# Mutational analysis of an antibody Fv against an Enterobacterales prophage protein

The starting design is an antibody Fv modelled against a prophage protein from Enterobacterales. All structures and binding effects here are computed, not measured.

Target sequence: MSHLQLIDATCQVEQAQAVLSLWLERTTKDSDPDLPRLLGSIITLLNGVPEAMSEADSALHDYAMREIKESKS

Starting design: VH: EVQLQQSGAELVKPGASVKLSCKASGYTFDDYNMHWVKQRPGQGLEWIGLIIPYQDFAYYNEKFKTRATLTVDKSSSTAYMQLSSLTSEDSAVYYCARVYYDDYPSSLDVWGTGTTVTVSS VL: QIVLTQSPALMAASPGEKVTITCSVSSSISGGYLHWYQQKSETSPKPWIYGTSNLVSGVPIRFSGSGSGTSYSLTISSLEAEDAATYYCQQSRNLPHTFGGGTKLEIK

Predicted complex (target, then binder):
């Protein structure tokens, strides 16, 4: 199985956040009365995750660039 | 005509609580979500949270979650925001705003008149 | 959360000039979820442009909005004195909703 790239995984989480956010705001009287709470809980769990993933990606890039620079010196 | 009439200015002391009201008219109150927005003097807009009237459910910006409470009284078409443990950082104008649900955007199409809260010792 | 960065924070222009205000978004969003508000001193914000490019009823046609992905703009084709205000962008795709820091537009 090929590995999902970190930047693509970050985008997938952001898309999930968007779907959940839009869904929460469109709950109606006909929606399951537990649905807003469940959606809100998942939105809260995902808060900050794309930012953490992006920060990790940047740190890995910076580390790799430092290793290359140091090996050439 | 859709209108959101907000309660009058509040002068309060640090550590107190305030409950602001937003009276809606000209539309079916339960059909639209209500948002609350903060604006400090000379600063931008900050989203506090929303309430879904039919579900009696509120979702908050994490910054306000421990101190803000959003409620509605559907029989009077009125939304409320209570903010507790007030500090000088809470001195601001507070707006209620209705969401427009025409096909896709949740833009804030009607804004309330604003309530000025001044927290002073 | 999605961060919106408006540029410039403050600008001045003469009547008749073309004005462009930008809103940069930290994550790509659909244009249907990017909105603009006009606020004049001591008044509530007014909805101005919704879904990137749709003018709210009553907004002069000299205003336009455009953009996609992470870059959006509000343009005034020929500035008029009444356009002096602060303009805010807002995204509504993700909770929490967020606003740009505002662009204050003044008349020279």
């Amino acid at each position: 199985m090929s590995h999902l790239q970190l930047i693509d995984a970050t985008c997938q989480v952001e898309q999930a956040q968007a779907v959940l956010s839009l869904w929460l705001e469109r709950t109606t009287k006909d929606s399951d009365p537990d649905l807003p709470r469940l959606l809100g809980s998942i939105i809260t769990l995902l808060n900050g995750v794309p930012e953490a993933m992006s920060e990790a990606d940047s740190a890995l890039h910076d580390y790799a660039m430092r290793e290359i620079k140091e090996s050439k010196s | 005509e859709v209108q959101l009439q907000q309660s009058g200015a509040e002068l309060v002391k640090p550590g107190a609580s305030v409950k602001l009201s937003c009276k809606a008219s000209g539309y079916t109150f339960d059909d639209y979500n209500m948002h609350w927005v903060k604006q400090r003097p000379g600063q931008g807009l900050e989203w506090i949270g929303l309430i879904i009237p039919y579900q009696d459910f509120a979702y908050y910006n994490e910054k306000f979650k421990t101190r803000a409470t959003l409620t509605v009284d559907k029989s009077s078409s009125t939304a409320y925001m209570q903010l507790s443990s007030l500090t000088s950082e809470d001195s601001a104008v507070y707006y209620c705003a209705r969401v427009y649900y025409d096909d896709y955007p949740s833009s804030l199409d009607v804004w309330g008149t604003g309530t000025t809260v001044t927290v002073s010792s | 959360q999605i961060v919106l960065t408006q540029s410039p924070a403050l600008m001045a222009a003469s009547p008749g000039e073309k004005v462009t205000i930008t809103c940069s978004v930290s994550s790509s969003i659909s244009g249907g979820y990017l909105h603009w508000y006009q606020q004049k001193s001591e008044t509530s914000p007014k909805p101005w442009i919704y879904g990137t490019s749709n003018l709210v009823s009553g907004v002069p046609i000299r205003f336009s909005g455009s953009g996609s992905g992470t870059s959006y703009s509000l343009t005034i084709s020929s500035l008029e004195a009444e356009d002096a205000a602060t303009y805010y962008c807002q995204q509504s795709r993700n909770l929490p909703h967020t606003f740009g820091g505002g662009t204050k537009l003044e008349i020279k």

Numbering runs sequentially along each chain, without an antibody numbering scheme. The Fv sits along a target helix spanning E14 to R26 and the loop that follows. Light-chain CDR3 lies against target Q17, A18 and S21, and both chains hydrogen-bond to target E25. Heavy-chain F57 and Y59 cover target L24 and a second helix bearing P36, R37, G40 and I43.

Each trial mutates the reference, the best design so far, and is compared with it. Mutations come in groups, so individual contributions are inferred.

## Trial 1: heavy-chain I52K, Y104E, S106L

The predicted result for this variant is a gain in binding over the starting design. Heavy-chain I52 only packs against target L24, whereas the lysine hydrogen-bonds to T27 and the backbone of L24, E25 and T27. An amine plausibly suits the carbonyls exposed where this helix ends. Heavy-chain E104 adds a backbone hydrogen bond to target R26, and L106 packs against target E25, which serine scarcely reached. This variant becomes the reference.

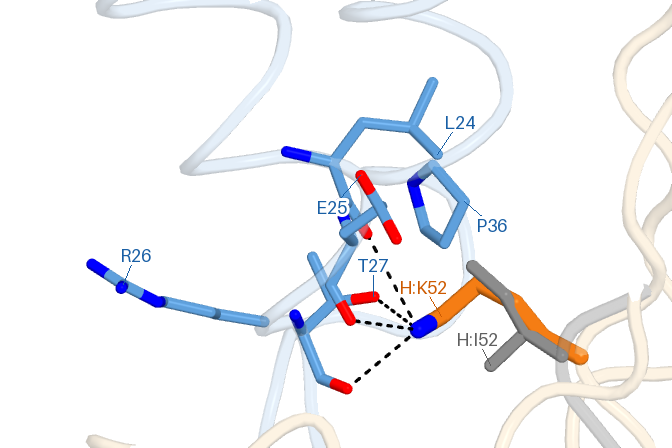
Heavy-chain I52K near target L24–T27 and P36, with the old side chain gray, the new one orange and target residues blue. The close-ups each come from a single predicted structure, whose polar contacts are dashed; only those that persist from model to model count as bonds in the text.

## Trial 2: heavy-chain D31M, F57N, L106I; light-chain S92N

Relative to the reference, this variant is predicted to bind far worse. It cannot be placed reliably, so its contacts are unknown. Heavy-chain D31M removes the charge that pairs with target K29, and F57N removes the ring covering target L24, P36 and R37. Either could contribute.

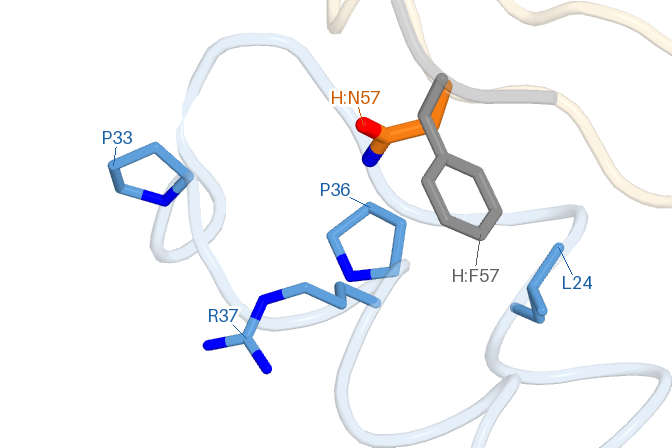
Heavy-chain F57N, superimposed on the reference pose, near target L24, P36 and R37.

## Trial 3: heavy-chain L50V, Y101F; light-chain S27G, R93K

If these mutations are made, predicted binding is poorer. The shorter heavy-chain V50 no longer packs against target E25, and F101 keeps target T28 but loses R26. Light-chain G27 lacks the hydroxyl that bonded to target E14, while K93 still meets target A18. Several small losses may add up.

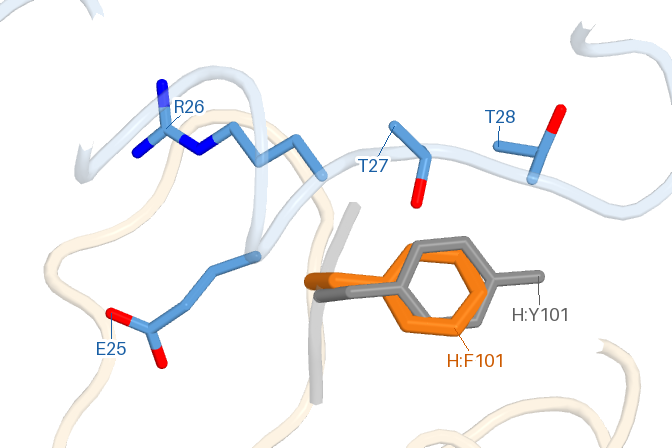
Heavy-chain Y101F beside target R26 and T28.

## Trial 4: heavy-chain Q55T, Y101Q; light-chain R93Y

These mutations leave predicted affinity about as it is. Heavy-chain T55 loses glutamine's hydrogen bond to the target T28 backbone, but neighbouring Y54 gains backbone bonds to that loop, possibly compensating. Heavy-chain Q101 retains target T28, and light-chain Y93 extends its packing from target A18 to L22. The reference stays.

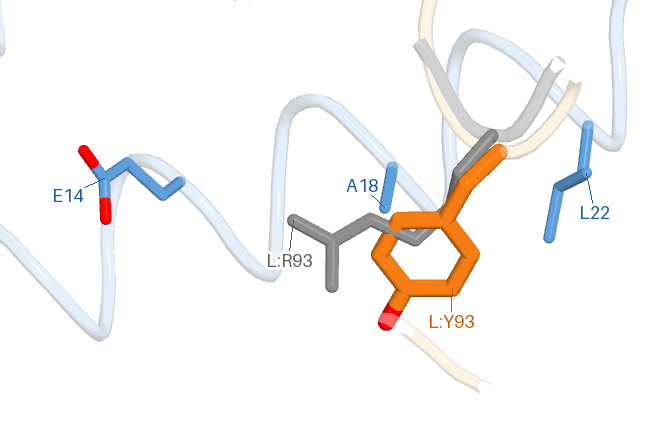
Light-chain R93Y near target E14, A18 and L22.

## Trial 5: heavy-chain F57H, L106N; light-chain S92I, L95F

This variant is predicted to be strongly affinity-lowering, and it yields no dependable pose. Heavy-chain F57 and L106, both packing residues, become more polar. Light-chain L95, which fits against target S21, L24 and E25, becomes bulkier. Lost nonpolar contact and crowding are both plausible causes.

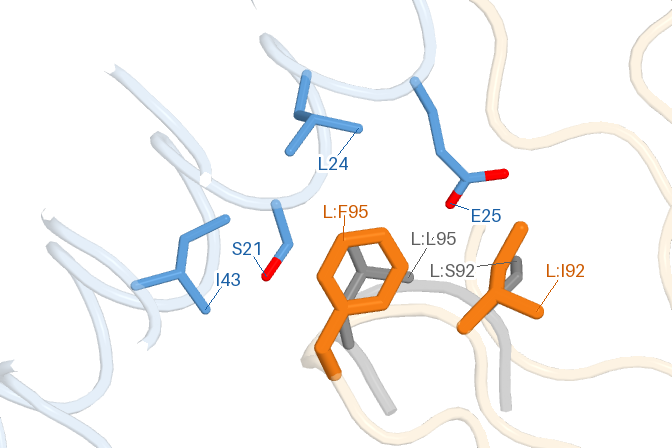
Light-chain L95F and S92I, overlaid on the reference pose, near target S21, L24 and E25.

## Trial 6: heavy-chain L50T, K52D; light-chain Y33R, R93Y

The computed result is a large loss of binding, again with an uncertain pose. Aspartate at heavy-chain 52 cannot donate lysine's hydrogen bonds to the target backbone. Light-chain Y33R would put a positive charge beside target R26, previously the tyrosine's hydrogen-bond partner. Both are likelier causes than light-chain R93Y, which trial 4 tolerates.

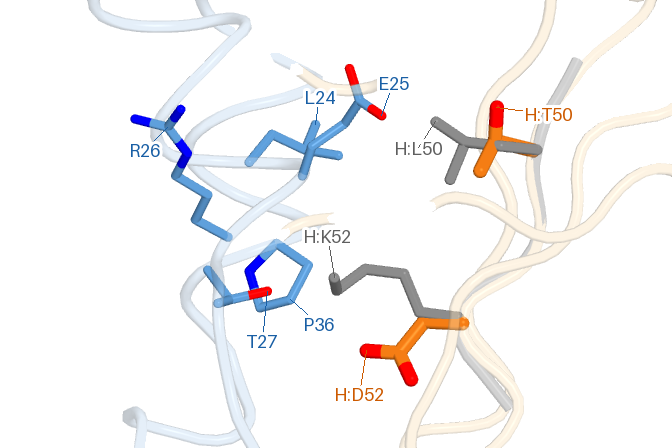
Heavy-chain K52D and L50T, placed on the reference pose, near target L24–T27.

## Trial 7: heavy-chain Y54V, F57G; light-chain L95V, H97N

Compared with the reference, this variant is expected to bind far worse. Heavy-chain G57 gives up nearly all the ring's packing, although V54 still meets target K29. Light-chain V95 holds target S21 but loses L24 and E25, and N97 loses histidine's hydrogen bond to target E25. The smaller side chains appear to leave the interface underfilled.

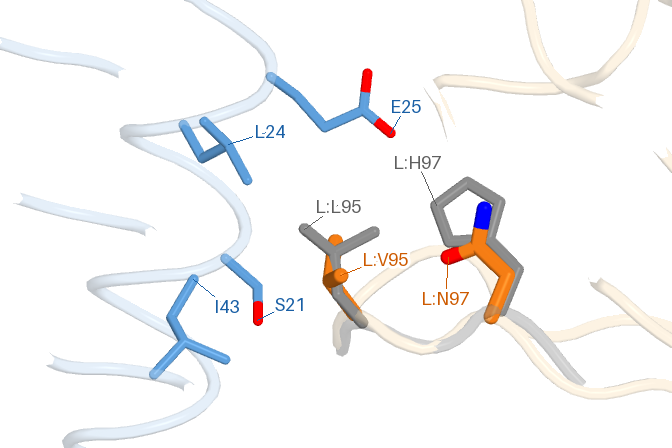
Light-chain L95V and H97N near target S21, L24 and E25.

## Trial 8: heavy-chain Y101Q; light-chain R93Y, N94R, H97K

With these mutations, modelled binding is better. Light-chain N94 only packs against target A18, while arginine also forms a salt bridge with E14 and a hydrogen bond with Q17. Light-chain K97 replaces a hydrogen bond to target E25 with a salt bridge. The other two mutations also occur in the neutral trial 4, so the new charge pairs are the likelier source of the gain. This variant becomes the reference.

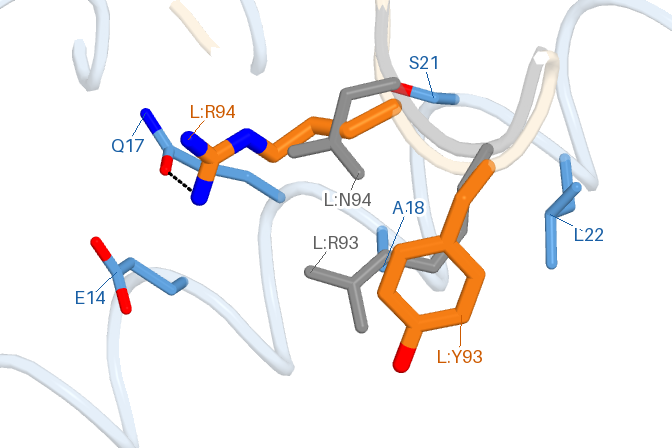
Light-chain N94R and R93Y along target E14, Q17, A18 and L22.

## Trial 9: heavy-chain D31W, Y54D, Q55Y, Q101Y

This set weakens predicted affinity. Heavy-chain Y55 keeps the bond to the target T28 backbone and packs more widely, reaching T27 and P33. Heavy-chain D54 and Y101 retain their partners, target K29 and T28, while W31 makes no lasting contact. The contacts do not explain the loss.

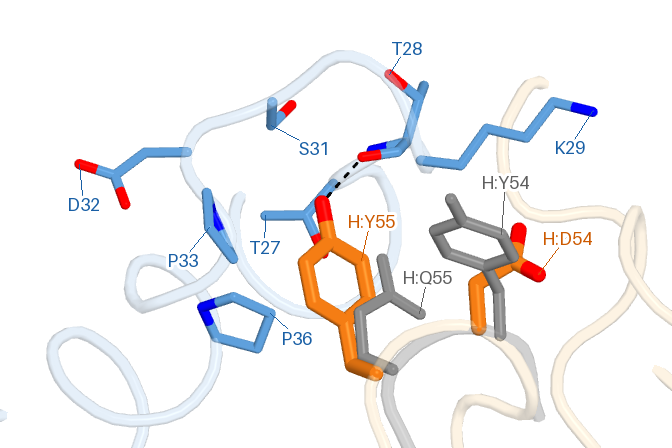
Heavy-chain Q55Y and Y54D beside target T27–K29, P33 and P36.

## Trial 10: heavy-chain K52L, Q101Y, E104Y; light-chain R94N

The model classes this variant as affinity-lowering. Heavy-chain L52 packs against target P36 but forms none of lysine's hydrogen bonds. Heavy-chain Y104 loses the salt bridge that glutamate makes with target R26 in the reference, and light-chain N94 loses the one with target E14. Together, these losses suggest that the charged side chains matter.

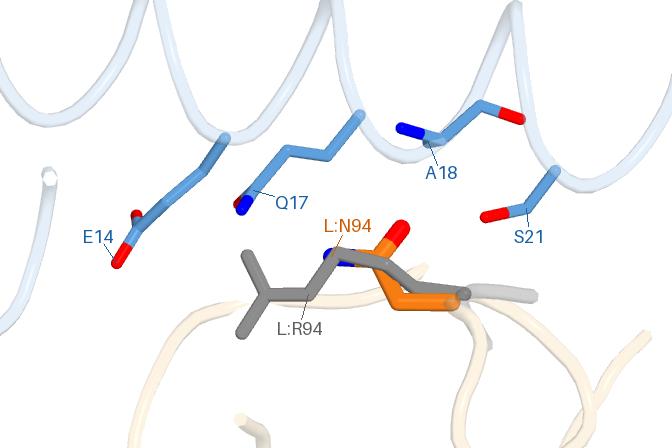
Light-chain R94N near target E14, Q17 and A18.

## Trial 11: heavy-chain N33R, L50R; light-chain Y33E

The predicted result is a large loss of binding, with no trustworthy pose. The charges look complementary, since the heavy-chain positions face target E25 and the light-chain position faces target R26. However, two arginines may crowd a glutamate already paired with light-chain K97, and light-chain Y33E removes a ring that packs against target L22.

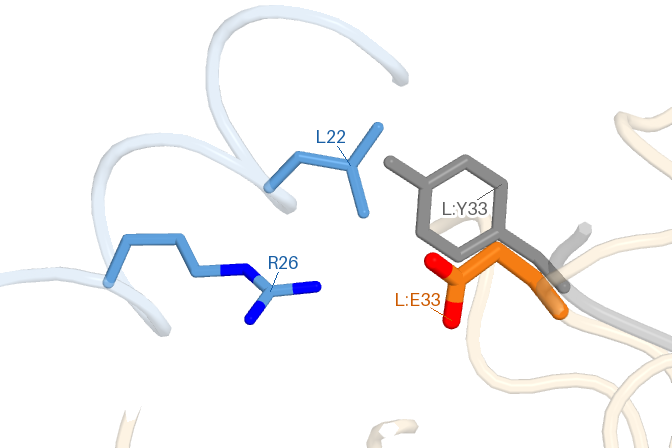
Light-chain Y33E beside target L22 and R26.

## Trial 12: heavy-chain Q55T, F57Y, Q101H, D102E

Relative to the reference, this variant is predicted to bind about equally. Heavy-chain Y57 preserves phenylalanine's packing against target L24, P36 and R37. Heavy-chain H101 and E102 both lie against target T28, while T55 again loses the backbone bond there without evident net cost. The reference stays.

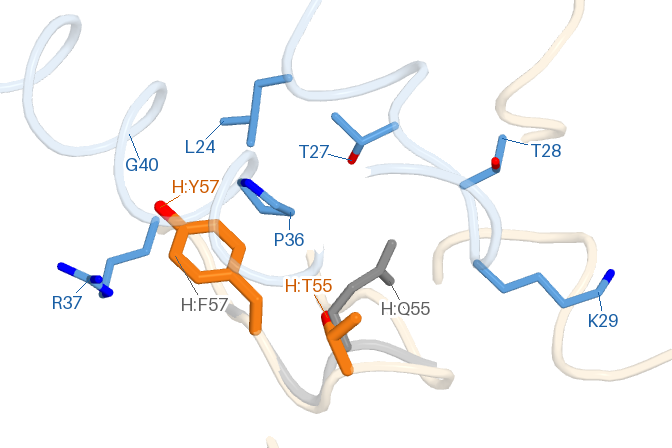
Heavy-chain F57Y and Q55T near target L24, T28, P36 and R37.

## Trial 13: heavy-chain N33K, Y59D; light-chain L95H

If these mutations are made, expected binding is far poorer. Heavy-chain K33 keeps its bond to the target E25 backbone, and light-chain H95 adds a hydrogen bond to that glutamate. Heavy-chain D59, however, loses tyrosine's packing against target G40 and I43. Placing a charge on this nonpolar surface may outweigh the added bond.

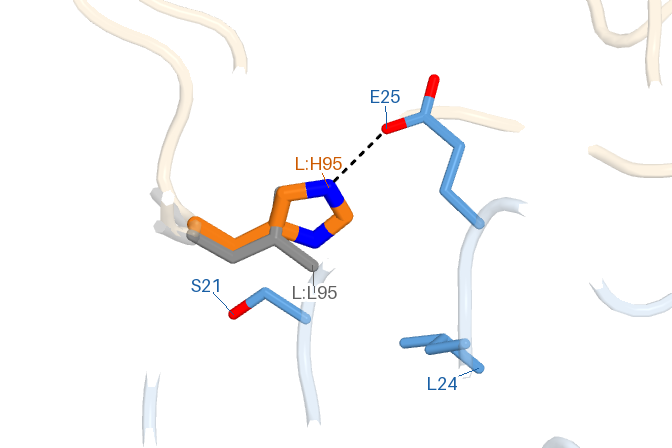
Light-chain L95H near target S21, L24 and E25.

## Trial 14: heavy-chain Q55D, L106E; light-chain S92R, R94H

These mutations lower computed affinity. Heavy-chain E106 loses leucine's packing against target E25 and R26, and may be repelled by the former. Heavy-chain D55 loses its bond to target T28. Light-chain H94 trades the salt bridge with target E14 for a backbone hydrogen bond, and R92 gains no firm contact.

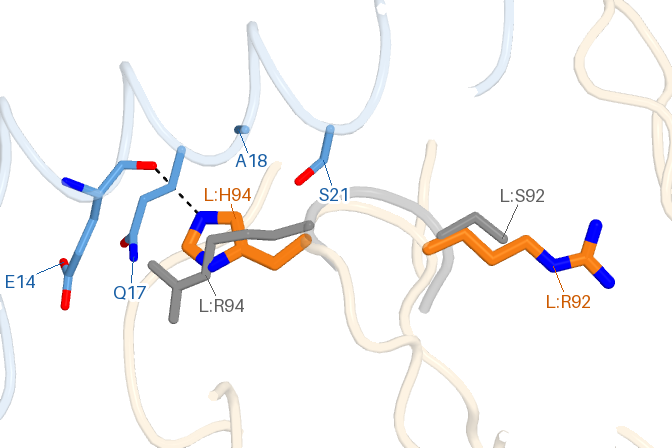
Light-chain R94H and S92R near target E14, Q17, A18 and S21.

## Trial 15: light-chain S27N, S92H, K97R

This variant is predicted to be roughly affinity-preserving. Light-chain R97 keeps the salt bridge with target E25 and adds hydrogen bonds to S21. Light-chain N27 and H92 bond to target E14 and E25, respectively. Hydrogen bonds to target R26 are lost elsewhere, perhaps offsetting these gains. The reference stays.

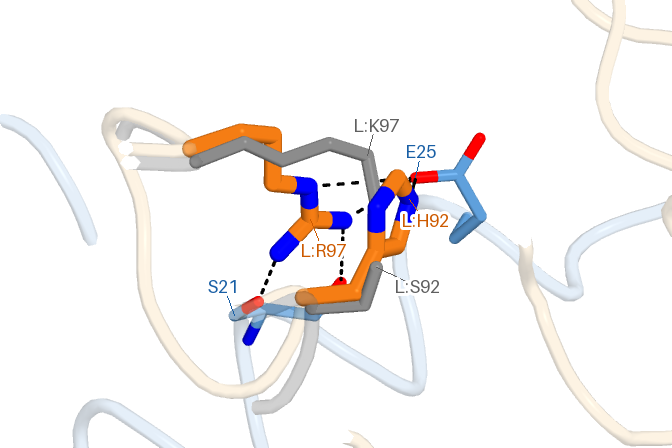
Light-chain K97R and S92H beside target S21 and E25.

## Trial 16: heavy-chain F57W, V99N; light-chain L95S

The modelled result is a large loss of binding. The bulkier heavy-chain W57 keeps target L24 but shifts from P36 and R37 to G40 and I43. Light-chain S95 loses its hold on target S21, and heavy-chain N99 makes no stable contact. Side-chain size probably matters at the first two positions.

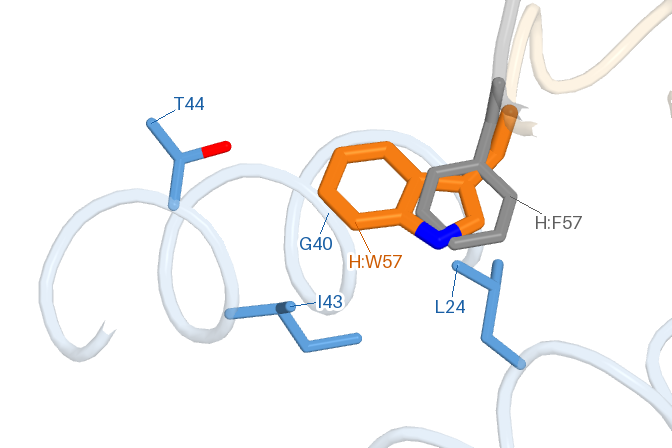
Heavy-chain F57W near target L24, G40 and I43, with the reference overlaid on the new pose.

## Trial 17: heavy-chain D31E, H35I, K52Y, E104W

Against the reference, this variant is predicted to bind worse. Heavy-chain Y52 packs against target L24 but loses lysine's hydrogen bonds, and W104 loses the salt bridge with target R26. Heavy-chain positions 31 and 35 make little contact before or after. As in trial 10, bulk does not appear to substitute for charge.

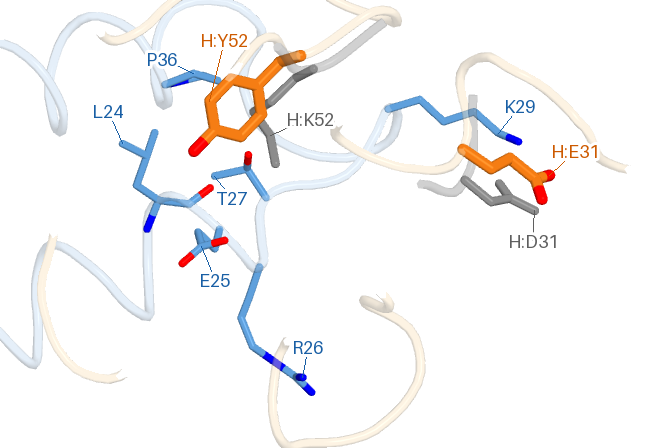
Heavy-chain K52Y and D31E near target L24–T27 and K29.

## Final design

The best design comes from trial 8 and is predicted to bind far better than the start, with a confidently modelled interface. It carries heavy-chain I52K, Y101Q, Y104E and S106L, and light-chain R93Y, N94R and H97K.

Final sequence: VH: EVQLQQSGAELVKPGASVKLSCKASGYTFDDYNMHWVKQRPGQGLEWIGLIKPYQDFAYYNEKFKTRATLTVDKSSSTAYMQLSSLTSEDSAVYYCARVYQDDEPLSLDVWGTGTTVTVSS VL: QIVLTQSPALMAASPGEKVTITCSVSSSISGGYLHWYQQKSETSPKPWIYGTSNLVSGVPIRFSGSGSGTSYSLTISSLEAEDAATYYCQQSYRLPKTFGGGTKLEIK

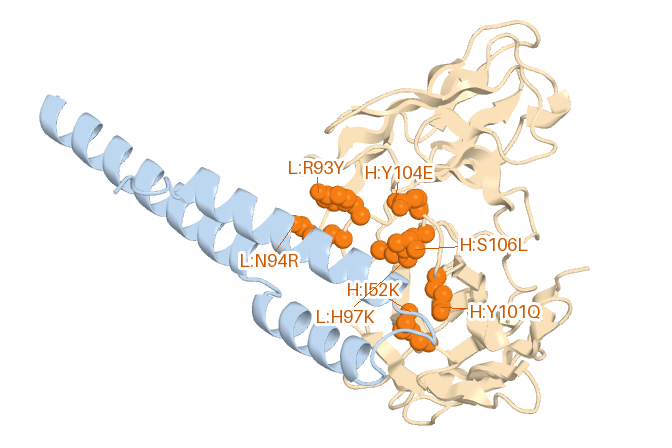
The final complex, with the target pale blue, the binder pale orange and mutated side chains as orange spheres.

## What the target wants from a binder

The predictions favor precisely placed charges along the target helix: arginine at light-chain 94 for target E14, lysine or arginine at light-chain 97 for target E25, and glutamate at heavy-chain 104 for target R26. They also favor lysine at heavy-chain 52, bonding to the backbone where that helix ends.

Around these charges, they favor well-fitted packing. Heavy-chain 57 suits phenylalanine or tyrosine, and heavy-chain Y59 covers target L24, G40 and I43. Leucines at heavy-chain 50 and 106 flank target E25, light-chain L95 rests on target S21, and light-chain Y33 spans target L22 and R26. Heavy-chain 101 and light-chain 93 appear more permissive.

Although no trial isolates a single mutation, the predictions argue against removing the paired charges, markedly resizing heavy-chain 57 or light-chain 95, and crowding further basic residues around target E25. They also discourage replacing packing residues with charged ones, even where the charge looks complementary.